# Fitting a minibinder to Heme-binding protein 1

Our story began with a phenylalanine on a loop of Heme-binding protein 1, from Mytilus. It sat beside a proline, with a second phenylalanine just along the chain, and a helix bearing more aromatic rings made up much of the remaining site. Every structure and every change in binding here came from computation, not from measurement.

The target sequence: MWSSILSFVSLLLVVQAATDNVKPWFCHKLDCPKFTVLQNTTDYQLRHYIPSKWVATNMTVTTYSHGQLFQKLFQYISGNNVPGQKVEMTAPVVTTVIPDTDGTTMYIMHFMIPYAVQANTPVPNDSDVYLVDVPAMDVYVKSFGGFARDNTYVTKLQELKTSLDTSATNLYDSSQFFTLGYDSPFAFINRHNEVWLQAVKA

The starting minibinder, 84 residues long: SREEIIERALEAYEEIAKEEGIEPEEKVKRIRRLIEILREIADADDDLVQDMKFGLYFDIDDAEEIDPEDREELLRLVKELIEA

A model of the two together, with the target as the first chain:
Amino acid sequence: MWSSILSFVSLLLVVQAATDNVKPWFCHKLDCPKFTVLQNTTDYQLRHYIPSKWVATNMTVTTYSHGQLFQKLFQYISGNNVPGQKVEMTAPVVTTVIPDTDGTTMYIMHFMIPYAVQANTPVPNDSDVYLVDVPAMDVYVKSFGGFARDNTYVTKLQELKTSLDTSATNLYDSSQFFTLGYDSPFAFINRHNEVWLQAVKA
Amino acid sequence: SREEIIERALEAYEEIAKEEGIEPEEKVKRIRRLIEILREIADADDDLVQDMKFGLYFDIDDAEEIDPEDREELLRLVKELIEA
């Protein structure tokens, strides 16, 4: 009787733990920011993301080069930090895009710090690279497959705005948006990309 | 020309990325060939060239079918390209 009760309880706990922390398929084996889905429509999701820590670098330009930003973050995770420590790559690569009225745009590229090291994150050596504590946030998400070029992100962002603008209430911060790549630029199948608009609190 | 070398590199990358079921030893050979082509563009800061270097680094790091000693050597070679 005791052994049967313990076996049943143990099985229930294992099943519950396995279902509580299922990582999205598009993260593959990489660590990813954790979220819950608040709304799921045919056009978009509304997600709640828990707090997390990121490493970032930026540029303000008229002609964007993502390789320059990526290089700096790659050097950081490869050991360009005070302890000289390797930091594992995560998904997605997040770019915040903040257009200005003067024709320039600020681009901030982010890598998430793996959850395992967020409590003791290596300090960057490069003065252009910095750590960011991102609070819990809600985002409207448009997902799409295939290769994402600059025009693709713009098109998908406009589709997302069009869906949200049917509301009588303003739902999102229009001063910025985010682009998210989950895959190597040369992965040819099962690609996942996103654009985000940050939800405003009702 | 520089554009011709970039096109060769892109074609070589596609031969690695698009074919499923490449034998591990053949995959290593194709990666080494791509590294040599990319070395010909050592001073390029073009986003496509950078995407190939970084993509290749992470693709090798993820390739569990490649013998660990070969993978470590290939990662070292690509890191040299990235840092050049």
């Amino acid at each position: 009787m005791w052994s049967s009760i313990l076996s049943f309880v143990s099985l229930l706990l294992v099943v519950q733990a396995a279902t509580d922390n299922v990582k999205p398929w598009f993260c593959h084996k990489l660590d990813c920011p954790k979220f819950t889905v608040l709304q799921n429509t045919t056009d978009y999701q509304l997600r709640h993301y828990i707090p997390s820590k990121w490493v970032a670098t930026n540029m303000t330009v008229t002609t964007y080069s993502h390789g320059q930003l990526f290089q700096k973050l790659f050097q950081y995770i490869s050991g360009n930090n005070v302890p000289g420590q390797k930091v594992e790559m995560t998904a997605p690569v997040v770019t915040t895009v903040i257009p200005d009225t003067d024709g320039t745009t600020m681009y901030i590229m982010h890598f998430m710090i793996p959850y395992a090291v967020q409590a003791n994150t290596p300090v960057p050596n490069d003065s252009d690279v910095y750590l960011v504590d991102v609070p819990a946030m809600d985002v409207y998400v448009k997902s799409f497959g295939g290769f994402a070029r600059d025009n693709t992100y713009v098109t998908k962002l406009q589709e997302l705005k069009t869906s949200l603008d049917t509301s009588a209430t303003n739902l999102y911060d229009s001063s910025q948006f985010f682009t998210l790549g989950y895959d190597s630029p040369f992965a040819f199948i099962n690609r996942h990309n996103e654009v985000w608009l940050q939800a405003v609190k009702a | 020309s520089r554009e011709e070398i970039i096109e060769r590199a892109l074609e070589a990358y596609e031969e690695i990325a698009k074919e499923e079921g490449i034998e591990p030893e053949e995959k290593v050979k194709r990666i080494r060939r791509l590294i040599e082509i990319l070395r010909e563009i050592a001073d390029a800061d073009d986003d496509l060239v950078q995407d190939m270097k970084f993509g290749l680094y992470f693709d090798i790091d993820d390739a569990e079918e490649i013998d660990p000693e070969d993978r470590e050597e290939l990662l070292r070679l690509v890191k040299e390209l990235i840092e050049a």

That phenylalanine was the target's F186, and the binder's first helix lay against it and F188. The binder's third helix reached from target S65 and H66 across to F70 and F74, also touching F186. Each candidate was made from the working design, meaning the best so far, and compared with it.

## 1. Positions 18 and 54

The first candidate changed K to E at position 18 and F to Y at position 54, and it was computed to be about neutral. On the first helix, E18 gave up the lysine's contact with target F188. On the third, Y54 kept target F70 and F74 but left Q71. The pose shifted, bringing gains such as a salt bridge from binder D61 to target K86, which may have offset the losses.

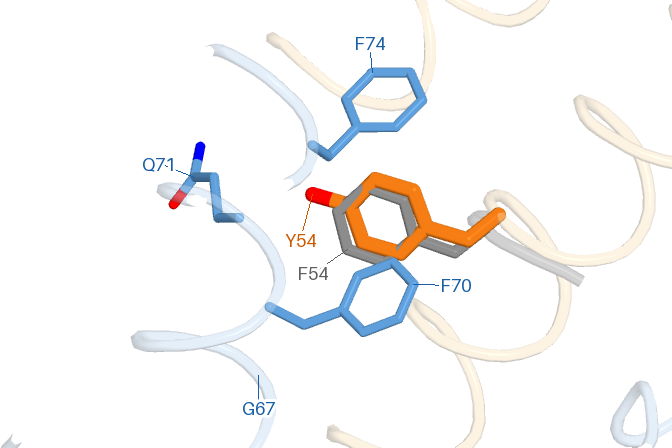
F to Y at position 54 near target F70, Q71 and F74, with the old side chain gray, the new one orange and the target's residues blue. The close-ups each come from a single predicted structure, whose polar contacts are dashed; the text follows the consensus of the predictions, so the two can differ.

## 2. Positions 17 and 18

Next came A to L at position 17 and K to R at position 18, with little change in predicted binding. The alanine had touched target F188, and the larger leucine reached F186 too. Meanwhile, R18 lost steady contact with F188, so perhaps the two effects cancelled.

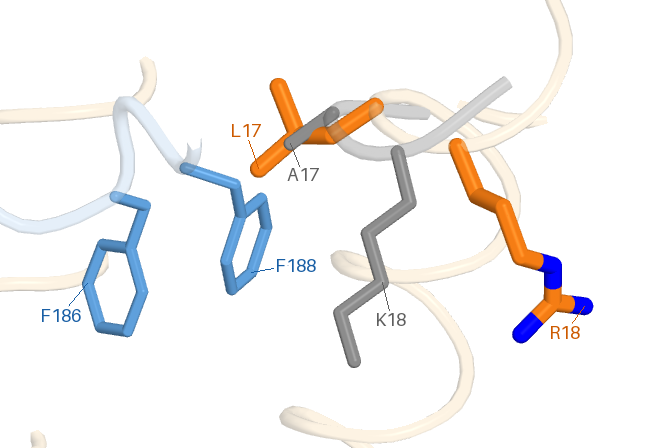
A to L at position 17 and K to R at position 18, beside target F186 and F188.

## 3. Positions 13 and 18

Y to K at position 13, paired with K to R at position 18, was also computed to be neutral. Lysine has a long hydrocarbon stem, and it lay against target F186 as the ring had. Binder positions 17 and 18 came away from target F188 while L10 met it. The starting sequence remained the working design.

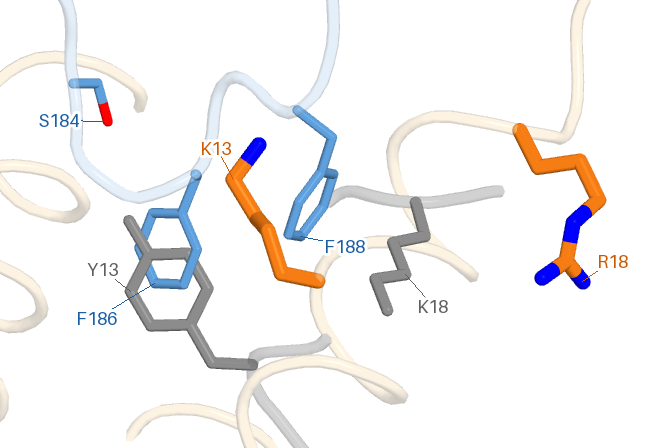
Y to K at position 13 and K to R at position 18, with target S184, F186 and F188.

## 4. Positions 57 and 64

Changing Y to L at position 57 and E to Q at position 64 was computed to be strongly unfavorable. Y57, on the third helix, had rested on target F74, whereas E64, in a loop, only grazed target K29. Losing the ring was a plausible cause, but the candidate could not be placed reliably, and neither mutation was tried alone.

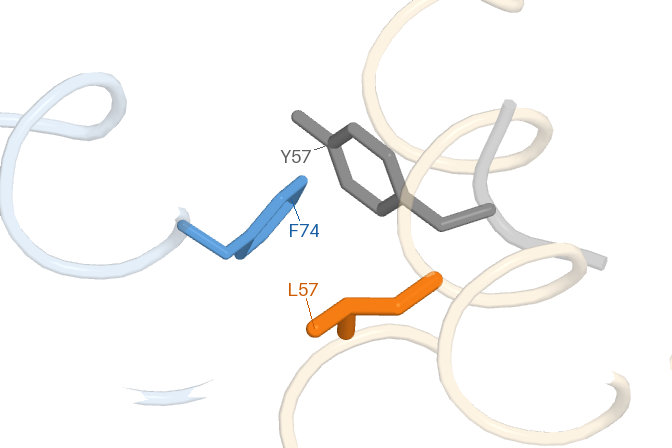
Y to L at position 57, next to target F74.

## 5. Position 50

A single mutation, Q to M at position 50, was computed to be favorable. The glutamine, on the third helix, had hydrogen-bonded to target Q71; methionine instead settled against both G67 and Q71. Why might that help? Glycine leaves room on a helix surface, and a flexible, nonpolar side chain probably filled it well. This became the working design.

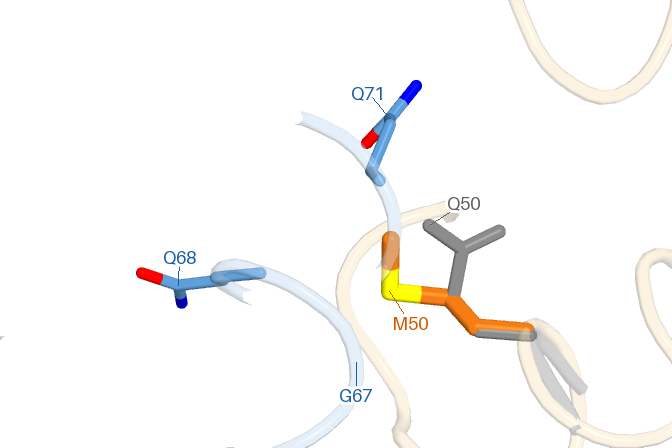
Q to M at position 50, facing target G67, Q68 and Q71.

## 6. Positions 18 and 47

With K to L at position 18 and D to N at position 47, the computed effect was sharply unfavorable. No trustworthy pose emerged, so consider what had been there. Binder K18 had touched target F188, and D47 had hydrogen-bonded to target S65 and H66 and to the backbone of H66 and G67. A carboxylate suits the exposed backbone amides at the start of a helix, and neutral asparagine may have been a poor substitute, although the leucine could have contributed.

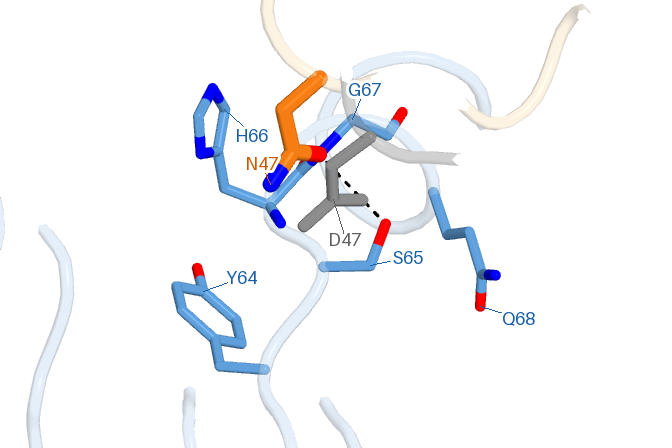
D to N at position 47, by the target stretch from Y64 to Q68.

## 7. Positions 61 and 83

D to E at position 61 arrived with E to N at position 83, and the pair was computed to be favorable. The longer E61 preserved the aspartate's salt bridge to target K86. On the fourth helix, E83 had only brushed target Q71 and Q75, but N83 hydrogen-bonded to Q75. That bond offered a possible explanation, though either mutation might have helped. Both were carried forward.

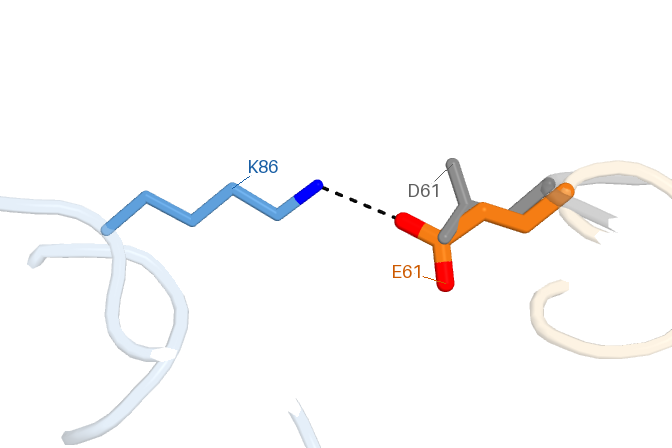
D to E at position 61, opposite target K86.

## 8. Positions 13 and 54

The candidate with Y to R at position 13 and F to W at position 54 was computed to be very unfavorable. Y13 had leaned on target F186, and F54 had nestled among target F70, Q71 and F74. Since tyrosine had been tolerated at 54, tryptophan's double ring may have been too bulky. Without a dependable pose, however, the arginine could not be ruled out.

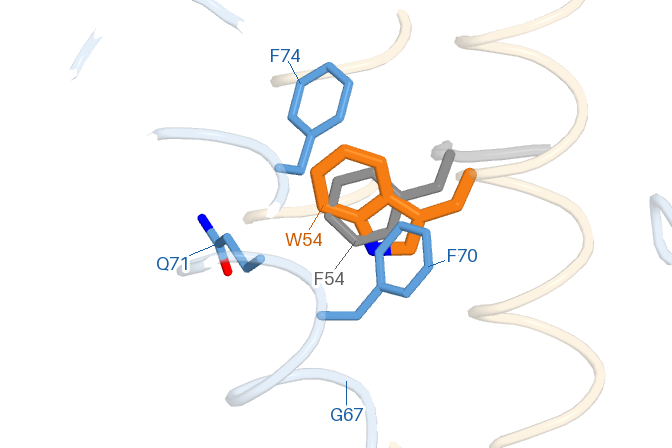
F to W at position 54, among target F70, Q71 and F74.

## 9. Positions 13 and 59

Y to K at position 13 returned, now with D to Y at position 59, and the computed result was favorable. K13 kept the tyrosine's contact with target F186, added F188 and hydrogen-bonded to the backbone of P185. On the third helix, D59 had scarcely reached target S184, whereas Y59 laid a ring against F186.

The surroundings rearranged too: binder A17 and L56 met target F186 as D51 and M52 withdrew, and binder E14 met target F188. K13 had brought no gain in candidate 3, so the benefit may have depended on Y59, alone or with the lysine. Both entered the working design.

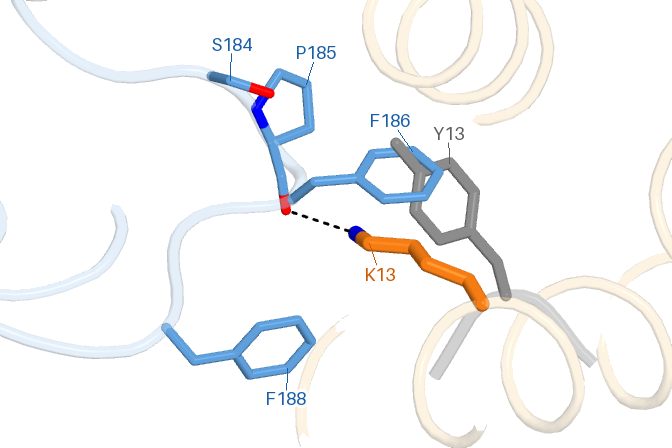
Y to K at position 13, alongside target P185, F186 and F188.

## 10. Positions 18 and 45

Predicted binding hardly moved with K to R at position 18 and D to Q at position 45. Arginine took over the lysine's contact with target F188. In a binder loop, Q45 skimmed target Q68 as well as the aspartate's neighbor S65, apparently too lightly to matter.

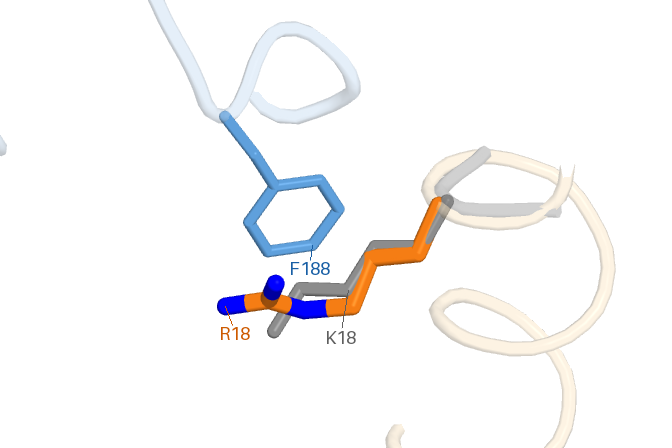
K to R at position 18, beside target F188.

## 11. Positions 50 and 59

Two reversions, M to Q at position 50 and Y to D at position 59, were computed to be strongly unfavorable. Q50 regained its hydrogen bond to target Q71 but no longer covered G67, and D59 only grazed target S184 and F186. Binder K13, E14 and A17 also lost target F188. This agreed with the earlier benefit of methionine and suggested that Y59 helped seat the target loop.

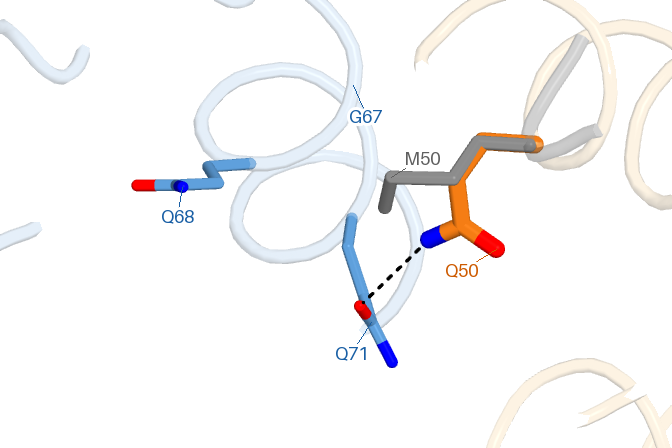
M to Q at position 50, near target G67, Q68 and Q71.

## 12. Positions 47 and 56

For D to S at position 47 with L to I at position 56, the prediction was heavily unfavorable. Isoleucine still touched target F186, as leucine had. The short serine, however, lost all of the aspartate's hydrogen bonds to target S65, H66 and G67, making position 47 the likelier source of the damage.

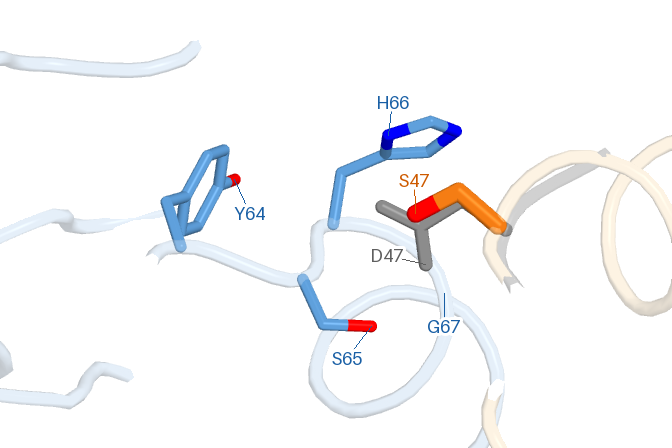
D to S at position 47, with target S65, H66 and G67.

## 13. Positions 13 and 55

Together, K to Q at position 13 and G to Y at position 55 were computed to be highly unfavorable. Q13 retained target F186 but lost F188 and the bond to the P185 backbone. Y55 pressed on F186 where glycine had just skirted the loop. Binder L48 and M52 gained F186, while E14 and A17 lost their hold on the loop. The added bulk may have displaced it, though the missing lysine could also have mattered.

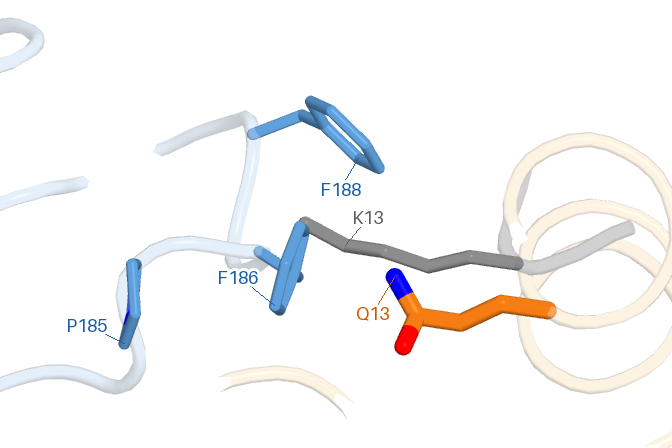
K to Q at position 13, by target P185, F186 and F188.

## 14. Position 18

On its own, K to R at position 18 was computed to be neutral. Either long, positive side chain could lie against target F188. Binder K13 and E14 lost that ring at no evident cost, suggesting that some contacts there were dispensable.

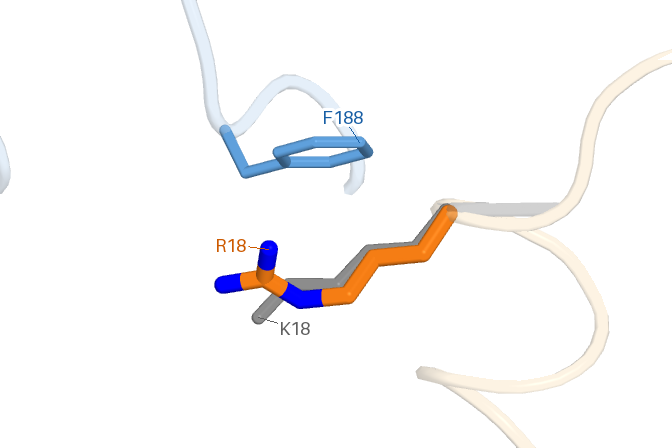
K to R at position 18, with target F188.

## 15. Positions 18 and 52

Combining K to R at position 18 with M to I at position 52 left predicted binding much the same. R18 stayed on target F188, though binder K13, E14 and A17 came off it. At 52, both side chains only brushed target F186, which probably made the swap easy to absorb.

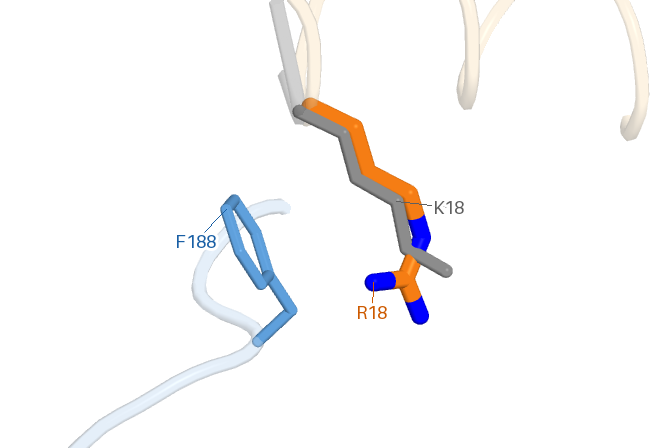
K to R at position 18, next to the target's F188.

## 16. Positions 47 and 58

D to P at position 47 and F to K at position 58 were computed to be severely unfavorable. The candidate had no reliable pose, and chemistry suggested two reasons. Proline could not reproduce the aspartate's hydrogen bonds around target H66, and lysine put a charge where F58 had fitted against the nonpolar target residues F70, F74, I77 and M89.

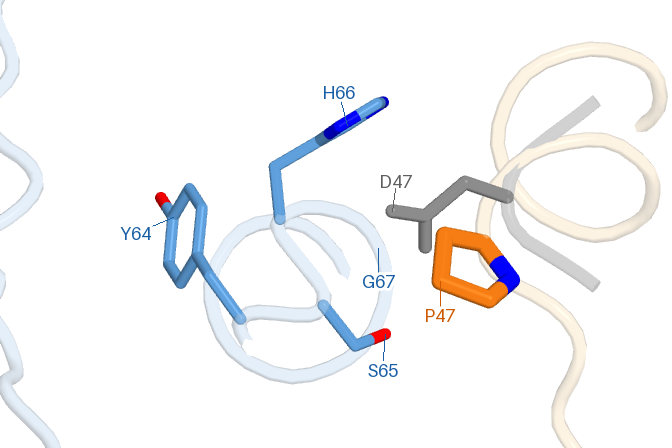
D to P at position 47, laid onto the earlier design's pose near target S65, H66 and G67.

## 17. Position 46

D to S at position 46 made no appreciable computed difference. Although this loop position lay right beside binder D47, neither side chain held a lasting contact with the target.

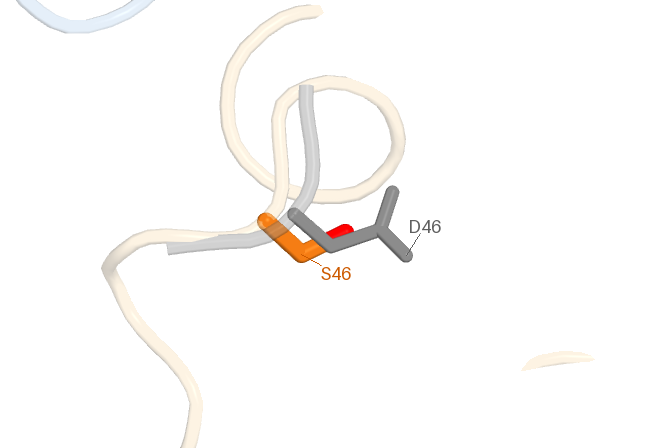
D to S at position 46, with no target residue close enough to draw.

## 18. Position 45

Taken alone, D to Q at position 45 was computed to be neutral. Glutamine added a glancing approach to target Q68 to the existing one at S65, and binder K13 and E14 slipped off target F188, again without evident cost. The working design stood.

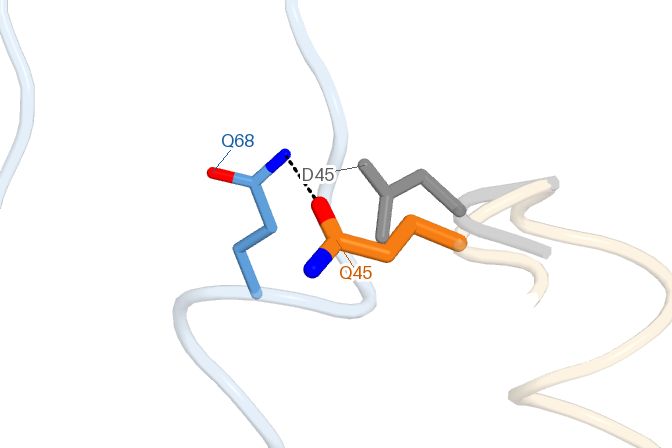
D to Q at position 45, near target Q68.

## What the target asked of a binder

The best design was candidate 9, computed to be far more favorable than the start. It carried Y to K at position 13, Q to M at 50, D to Y at 59, D to E at 61 and E to N at 83.

Its sequence: SREEIIERALEAKEEIAKEEGIEPEEKVKRIRRLIEILREIADADDDLVMDMKFGLYFYIEDAEEIDPEDREELLRLVKELINA

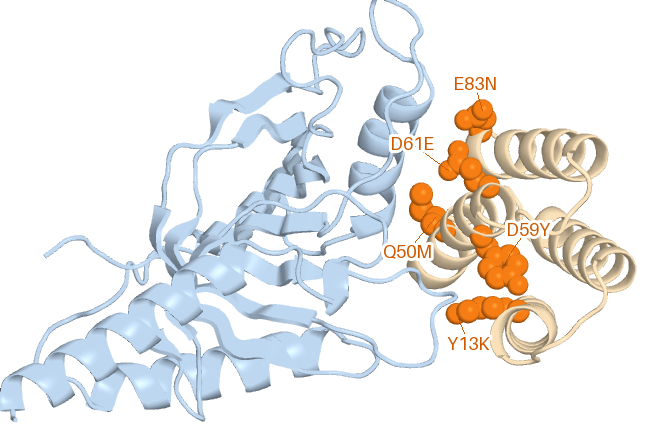
The whole final complex, with the target pale blue, the binder pale orange and the side chains that differ from the start as orange spheres.

So what did the predictions favor? At the start of the target helix, they favored aspartate at binder position 47, bonded to target S65, H66 and G67, with binder D51 also engaging H66. Methionine at 50, over target G67 and Q71, was the only gain traced to a single mutation. Further along, binder rings at 54, 57 and 58 covered the nonpolar patch around target F70 and F74.

Around target F186 and F188, the predictions favored lysine at 13 together with tyrosine at 59, supported by binder A17 and L56. They also favored the pairing of glutamate at 61, facing target K86, with asparagine at 83, facing target Q75. Positions 45, 46 and 52 tolerated the swaps tried, as did 18 with arginine.

The changes to avoid, by these predictions, were replacing D47, removing the rings at 57 or 58, undoing M50 and Y59, and introducing tryptophan at 54 or tyrosine at 55. Each of those warnings came from paired mutations, so the blame on any one position remained an inference.